# Reading a nanobody interface on a folate-pathway enzyme

The target is 2-amino-4-hydroxy-6-hydroxymethyldihydropteridine pyrophosphokinase from Bacteroidota, an enzyme of folate biosynthesis. Its binding site spans a helical stretch, neighboring strands and the loops beside them, mixing charged side chains with hydrophobic ones.

Target sequence: MTPENIRYTLGLGSNMHPRRSTLNEAIGLIESHCGEVTALSHRYISEPWGFEADSWFINQNITLCSPLPPLELLGQLQAIEHALGRRRNPSAQGYASRPIDIDILLAEERRMIHPRLHIPHPHLPERRFILLPLIDLYPEGIHPTLGLPYAQLLAQCPDTGKCERL

The binder is a nanobody (VHH), with starting sequence: QVQLVESGGGLVQAGGSLRLSCAASGFTISNSDTWWYRQAPGKEREWVAAILNGGSRTWYADSVKGRFTISRDNAKNTVYLQMNSLKPEDTAVYYCNVEALIDDDNDESYWGQGTQVTVSA

Numbering runs sequentially along each chain and follows no antibody scheme. All structures and binding effects here are computed, and only experiments could confirm them. Each mutant is made from the running best and compared with it.

## CDR2 and CDR3 contacts

What does R57->Q do in the binder's CDR2?

Prediction: Affinity is expected to decrease, so the starting design stays. R57 lies against target E31 and forms a salt bridge with it. Glutamine is shorter and neutral, and the mutant has no reliable modelled placement. Losing the charge pair is a plausible cause.

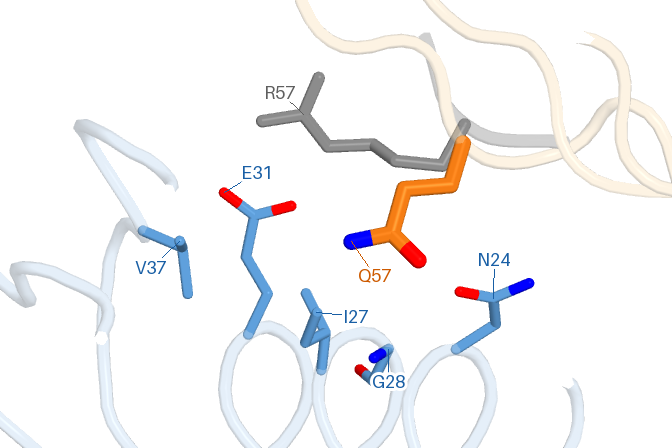
R57->Q overlaid on the earlier pose near target I27, E31 and V37, with the old side chain gray, the new one orange and target residues blue. Throughout, dashed lines are the polar contacts of just the one model drawn; some don't hold up in repeat predictions, and the text doesn't count them.

How does W59->N, also in CDR2, fare?

Prediction: The mutation is predicted to destabilize the complex and is dropped. W59 covers target V37 and L40, while with asparagine the binding arrangement is uncertain. A small polar amide probably cannot shield these hydrophobic side chains as a broad ring does.

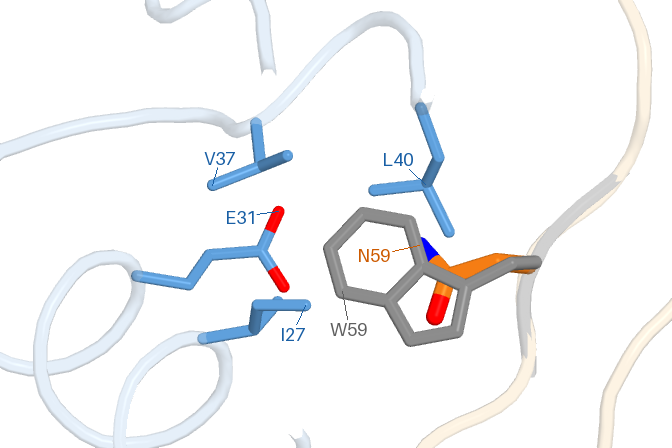
W59->N overlaid on the earlier pose, with target I27, E31, V37 and L40.

What follows from D104->Q + D107->T in CDR3?

Prediction: Predicted affinity decreases, and neither mutation is kept. Binder D104 only grazes target H17, whereas D107 forms a salt bridge with target R19 and a hydrogen bond to the backbone of R20. The mutant, with less negative charge facing this basic patch, cannot be placed reliably. Either mutation, or both, could be responsible.

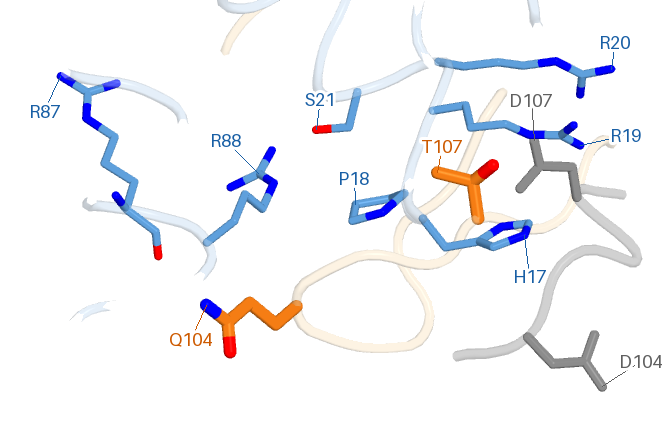
D104->Q + D107->T overlaid on the earlier pose, with target H17, P18, R19 and R20.

And E99->L, near the start of CDR3?

Prediction: This mutant is predicted to destabilize the complex, leaving the starting design in place. Binder E99 touches target R20, hydrogen-bonds to N24 and pairs its charge with R43. Leucine can form neither polar interaction, and no dependable pose emerges. The spot between these arginines appears to favor an acid.

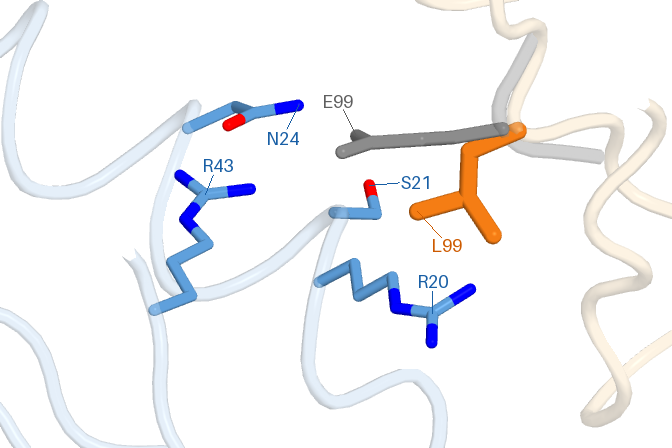
E99->L overlaid on the earlier pose, with target R20, S21, N24 and R43.

## Along the target's helix

What happens with D33->W in CDR1?

Prediction: Predicted affinity increases, and the mutant becomes the running best. Binder D33 touches and hydrogen-bonds to target N24. Tryptophan gives up that bond but rests against both N24 and I27, suggesting that covering more of the helix outweighs the loss. Elsewhere, binder W59 gains a hydrogen bond to the backbone of target V37, and binder L52 loses touch with N24.

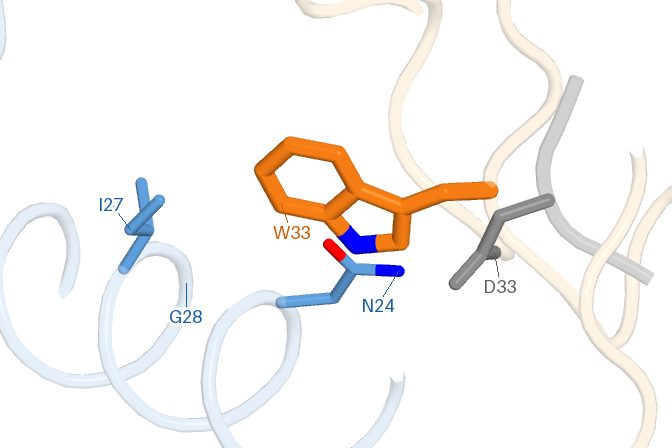
D33->W beside target N24, I27 and G28.

What is the effect of E99->D + N106->S in CDR3?

Prediction: The pair is predicted to stabilize the complex, and both are carried forward. In the running best, E99 touches target R20 and hydrogen-bonds to S21. The shorter aspartate stays against R20 and trades the S21 bonds for salt bridges with R20 and R43. Binder N106 has no lasting contact, and serine merely brushes target P18.

Binder D107 also gains a hydrogen bond to the R20 backbone, while W35 and W59 lose contact with target R43 and E31, respectively. Better charge pairing may explain the gain, but neither mutation is tested alone.

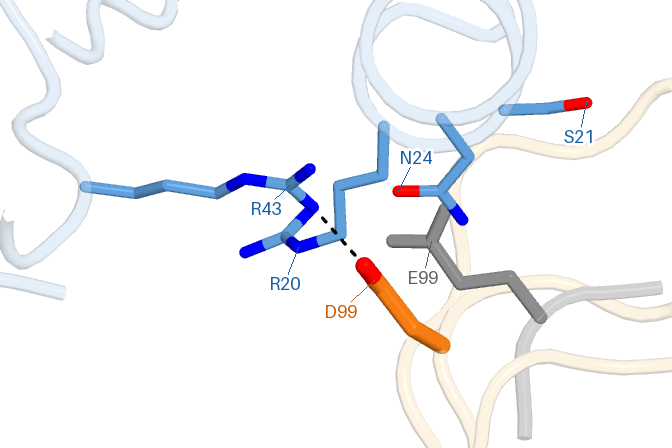
E99->D among target R20, S21, N24 and R43.

## The CDR2 region

How does the complex respond to W59->M?

Prediction: Predicted affinity decreases sharply, so tryptophan stays. Binder W59 now spans target I27, V37 and L40 and hydrogen-bonds to the V37 backbone. Methionine keeps V37 and L40 but loses I27 and the bond. New contacts from binder R57 to target E31 and binder A100 to target S21 do not compensate. Hydrophobicity alone seems insufficient here.

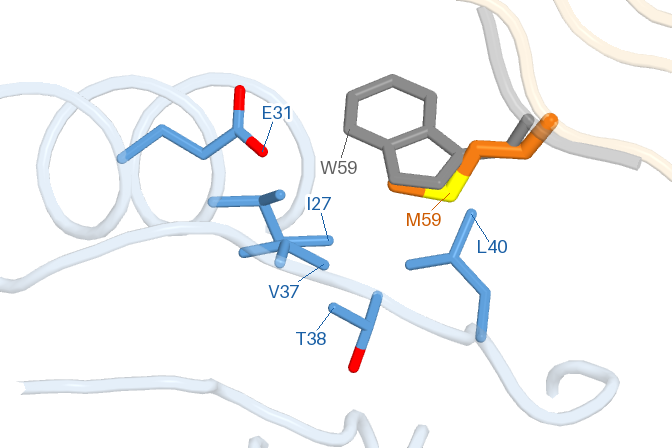
W59->M with target I27, E31, V37, T38 and L40.

Does G55->R make a difference?

Prediction: It is predicted to destabilize the complex and is set aside. Neither residue at binder position 55 makes lasting contact with the target, so contacts do not explain the result. Glycine allows backbone angles that other residues disfavor, which might matter to this loop.

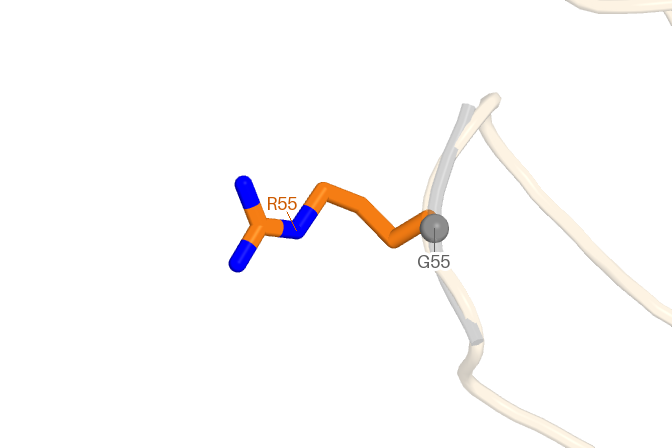
G55->R, with no target residue near enough to be drawn.

What about L52->V?

Prediction: A large increase in predicted affinity makes this the running best. Neither leucine nor valine at binder position 52 keeps contact with the target. Binder R57 gains contact with target E31, while binder E44 loses its salt bridge to target R165 and binder D107 its hydrogen bond to target H17. These shifts do not account for the gain, though the smaller, branched valine might help position neighboring side chains.

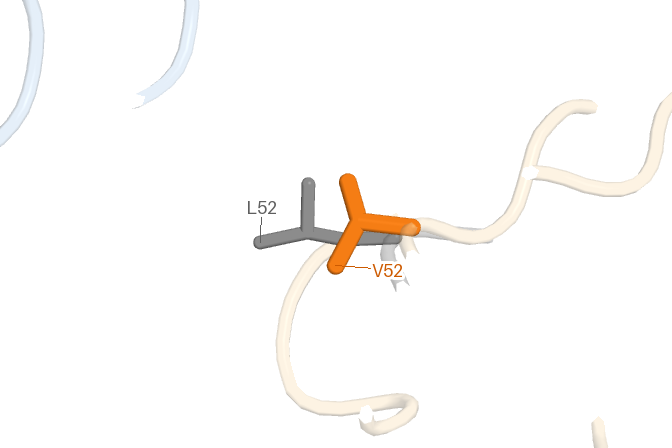
L52->V, with no target residue within drawing range.

## CDR1 and the CDR3 loop

What does W33->S do in CDR1?

Prediction: It is predicted to destabilize the complex severely and is discarded. Binder W33 lies across target N24 and I27, and serine is probably too small to cover them. The mutant's position on the target is uncertain.

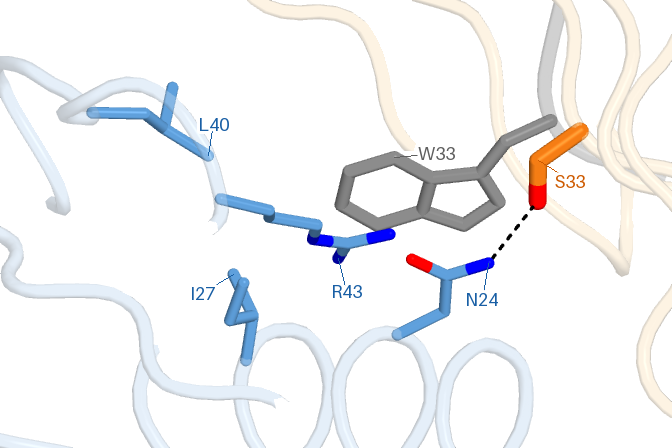
W33->S with target N24, I27, L40 and R43.

How does L101->V fare in CDR3?

Prediction: Predicted affinity is about the same, and the running best stands. Binder L101 only skims target P18 and S21. Valine makes no lasting contact, while binder E46 picks up one with target H42. Such a peripheral side chain apparently has little to lose.

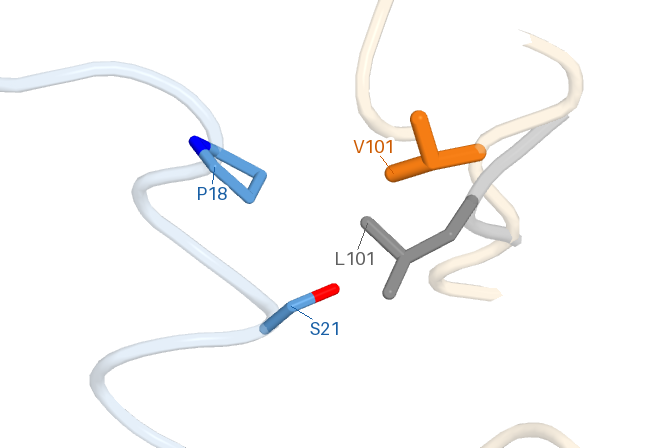
L101->V near target P18 and S21.

What comes of D107->N?

Prediction: The mutation is predicted to leave the complex about as stable as before, and it is not adopted. Binder D107 touches target H17 and R19, forms a salt bridge with R19, and hydrogen-bonds to the backbones of R19 and R20. Neutral asparagine holds none of these, and binder R57 loses its close packing with target E31. The contacts would suggest a penalty, so they may contribute less than they appear to.

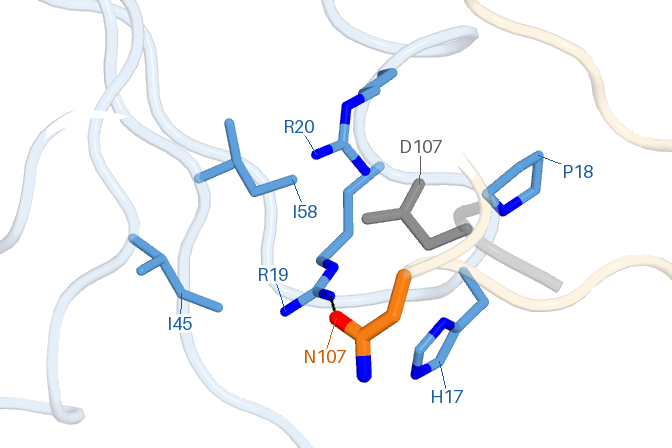
D107->N with target H17, P18, R19 and R20.

Back in CDR1, what is the result of W33->V?

Prediction: Predicted affinity decreases steeply, and the binder keeps W33. The ring's contacts with target N24 and I27 give way to a model with no trustworthy pose. Valine is hydrophobic, but likely too short to span that surface.

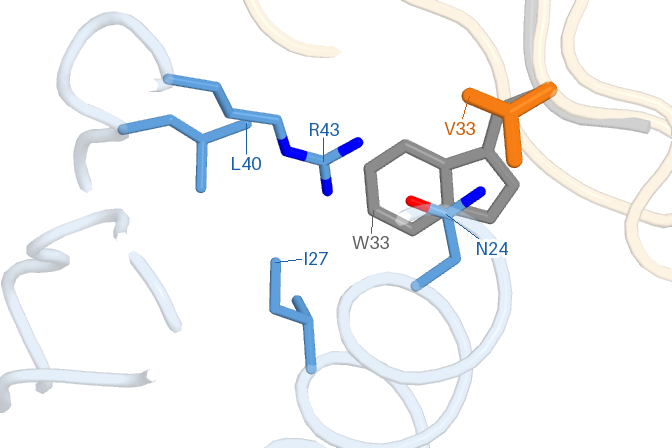
W33->V overlaid on the earlier pose, with target N24, I27, L40 and R43.

And W33->L?

Prediction: This mutant is predicted to destabilize the complex greatly and is not retained. Leucine is longer than valine, yet the binder again cannot be placed reliably. Its branched side chain may be a poor substitute for a flat ring against target N24 and I27.

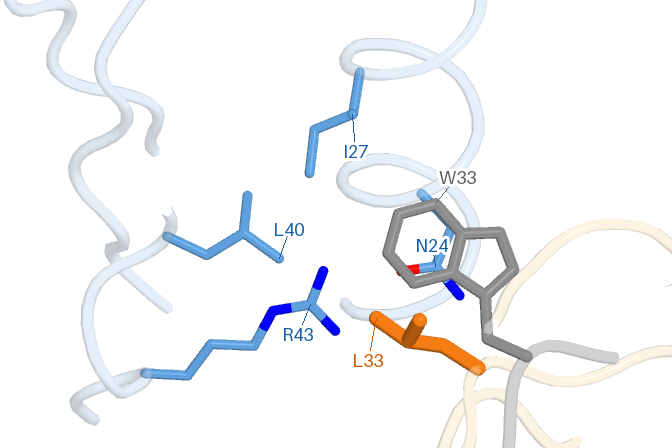
W33->L beside target N24, I27, L40 and R43.

What does D107->E change in CDR3?

Prediction: Predicted affinity hardly moves, so aspartate remains. Glutamate preserves the charge and adds length, but sustains none of binder D107's contacts with target H17, R19 and R20. Together with the asparagine mutant, this suggests those contacts are dispensable in the running best.

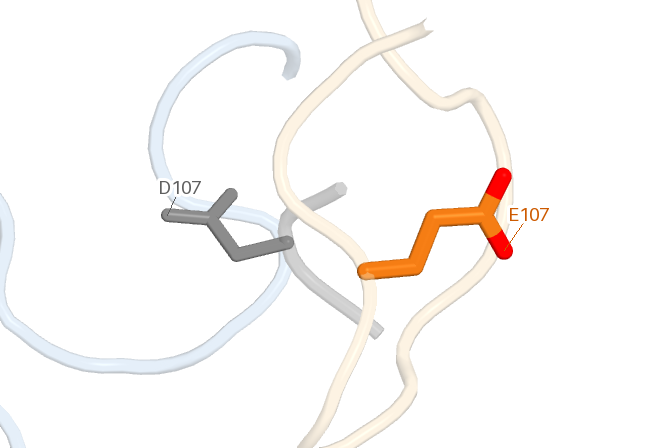
D107->E with the old binder overlaid on the new pose and no target residue near enough to be drawn.

## The central patch and its rim

What does W59->M do now that the binder carries V52?

Prediction: Again predicted affinity decreases sharply, and the mutation is dropped. Methionine touches target I27, E31 and V37, but loses tryptophan's contact with L40 and its hydrogen bond to the V37 backbone.

The binder also shifts. Its W33, W35 and E44 find new contacts with target G28, N24 and H42, respectively. Binder W47 leaves H42, and R57 loses both its salt bridge to E31 and its hydrogen bond to the V37 backbone. Both methionine mutants lack the bond that tryptophan's ring NH can donate, which may be part of the cost.

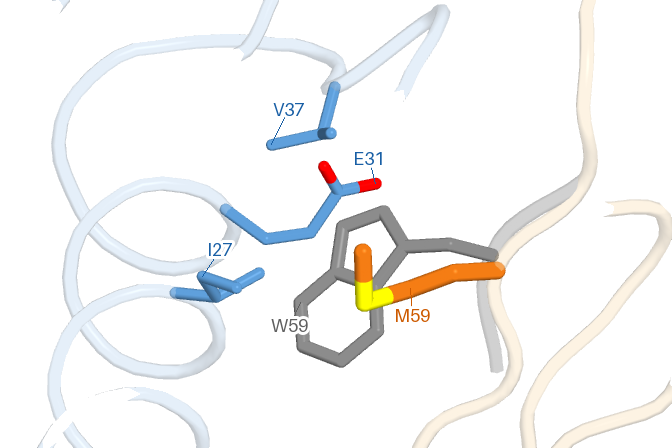
W59->M with the old binder overlaid on the new pose, near target I27, E31 and V37.

How does L101->W fare in CDR3?

Prediction: Predicted affinity is essentially unchanged, and leucine stays. Where binder L101 brushes target P18 and S21, tryptophan settles against P18. Since smaller and larger side chains perform alike, extra bulk at this rim appears to add little.

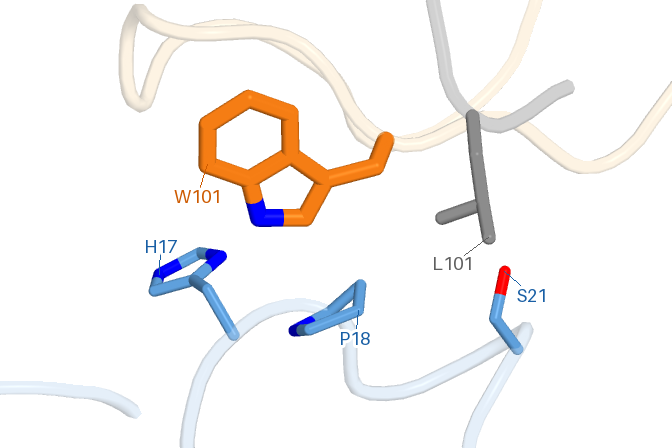
L101->W near target H17, P18 and S21.

What happens with W33->M in CDR1?

Prediction: It is predicted to destabilize the complex substantially, and the running best is unchanged. Methionine retains binder W33's contact with target N24 but loses I27. A regained salt bridge between binder E44 and target R165 does not offset this. As with serine, valine and leucine, the missing breadth of the ring is a likely cause.

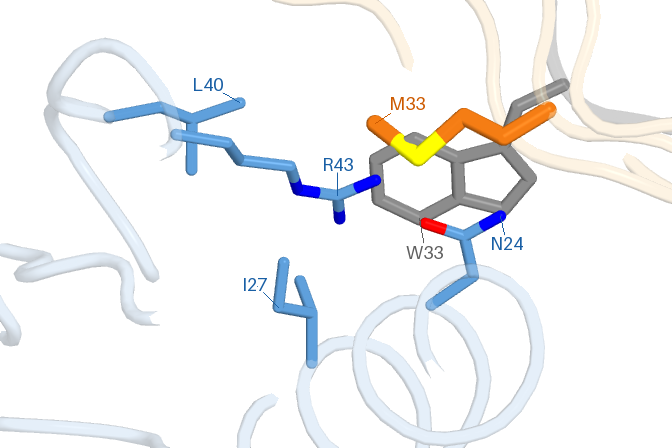
W33->M with target N24, I27, L40 and R43.

## What this target wants

The best design overall carries D33->W + L52->V + E99->D + N106->S. Its predicted affinity is far higher than that of the starting design, and its interface is modelled with confidence.

Final sequence: QVQLVESGGGLVQAGGSLRLSCAASGFTISNSWTWWYRQAPGKEREWVAAIVNGGSRTWYADSVKGRFTISRDNAKNTVYLQMNSLKPEDTAVYYCNVDALIDDDSDESYWGQGTQVTVSA

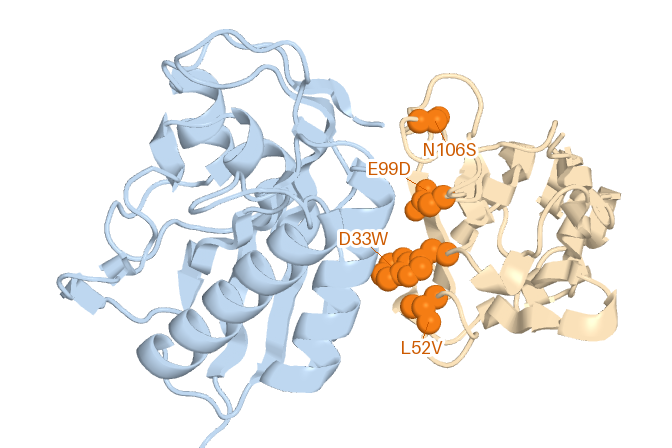
The whole final complex, with the target pale blue, the binder pale orange and the side chains that differ from the start as orange spheres.

The predictions favor broad aromatic side chains at the center. Binder W33 covers target N24 and I27, while W59 covers I27, V37 and L40 and hydrogen-bonds to the V37 backbone. Binder W35 and W47 extend this surface over target L40, H42 and R43, though neither is tested by mutation.

Around that center, the predictions favor complementary charges. Binder R57 pairs with target E31 and E36. An acid suits binder position 99, where the final aspartate touches target R20, hydrogen-bonds to N24 and pairs with R43. Away from direct contact, valine is favored over leucine at binder position 52, and glycine over arginine at 55. Positions 101 and 107 tolerate the single mutations tried, despite D107's network of contacts.

The changes to avoid, by these predictions, are smaller or nonaromatic replacements for W33 and W59, loss of the charge at 57 or 99, and the combination D104->Q + D107->T.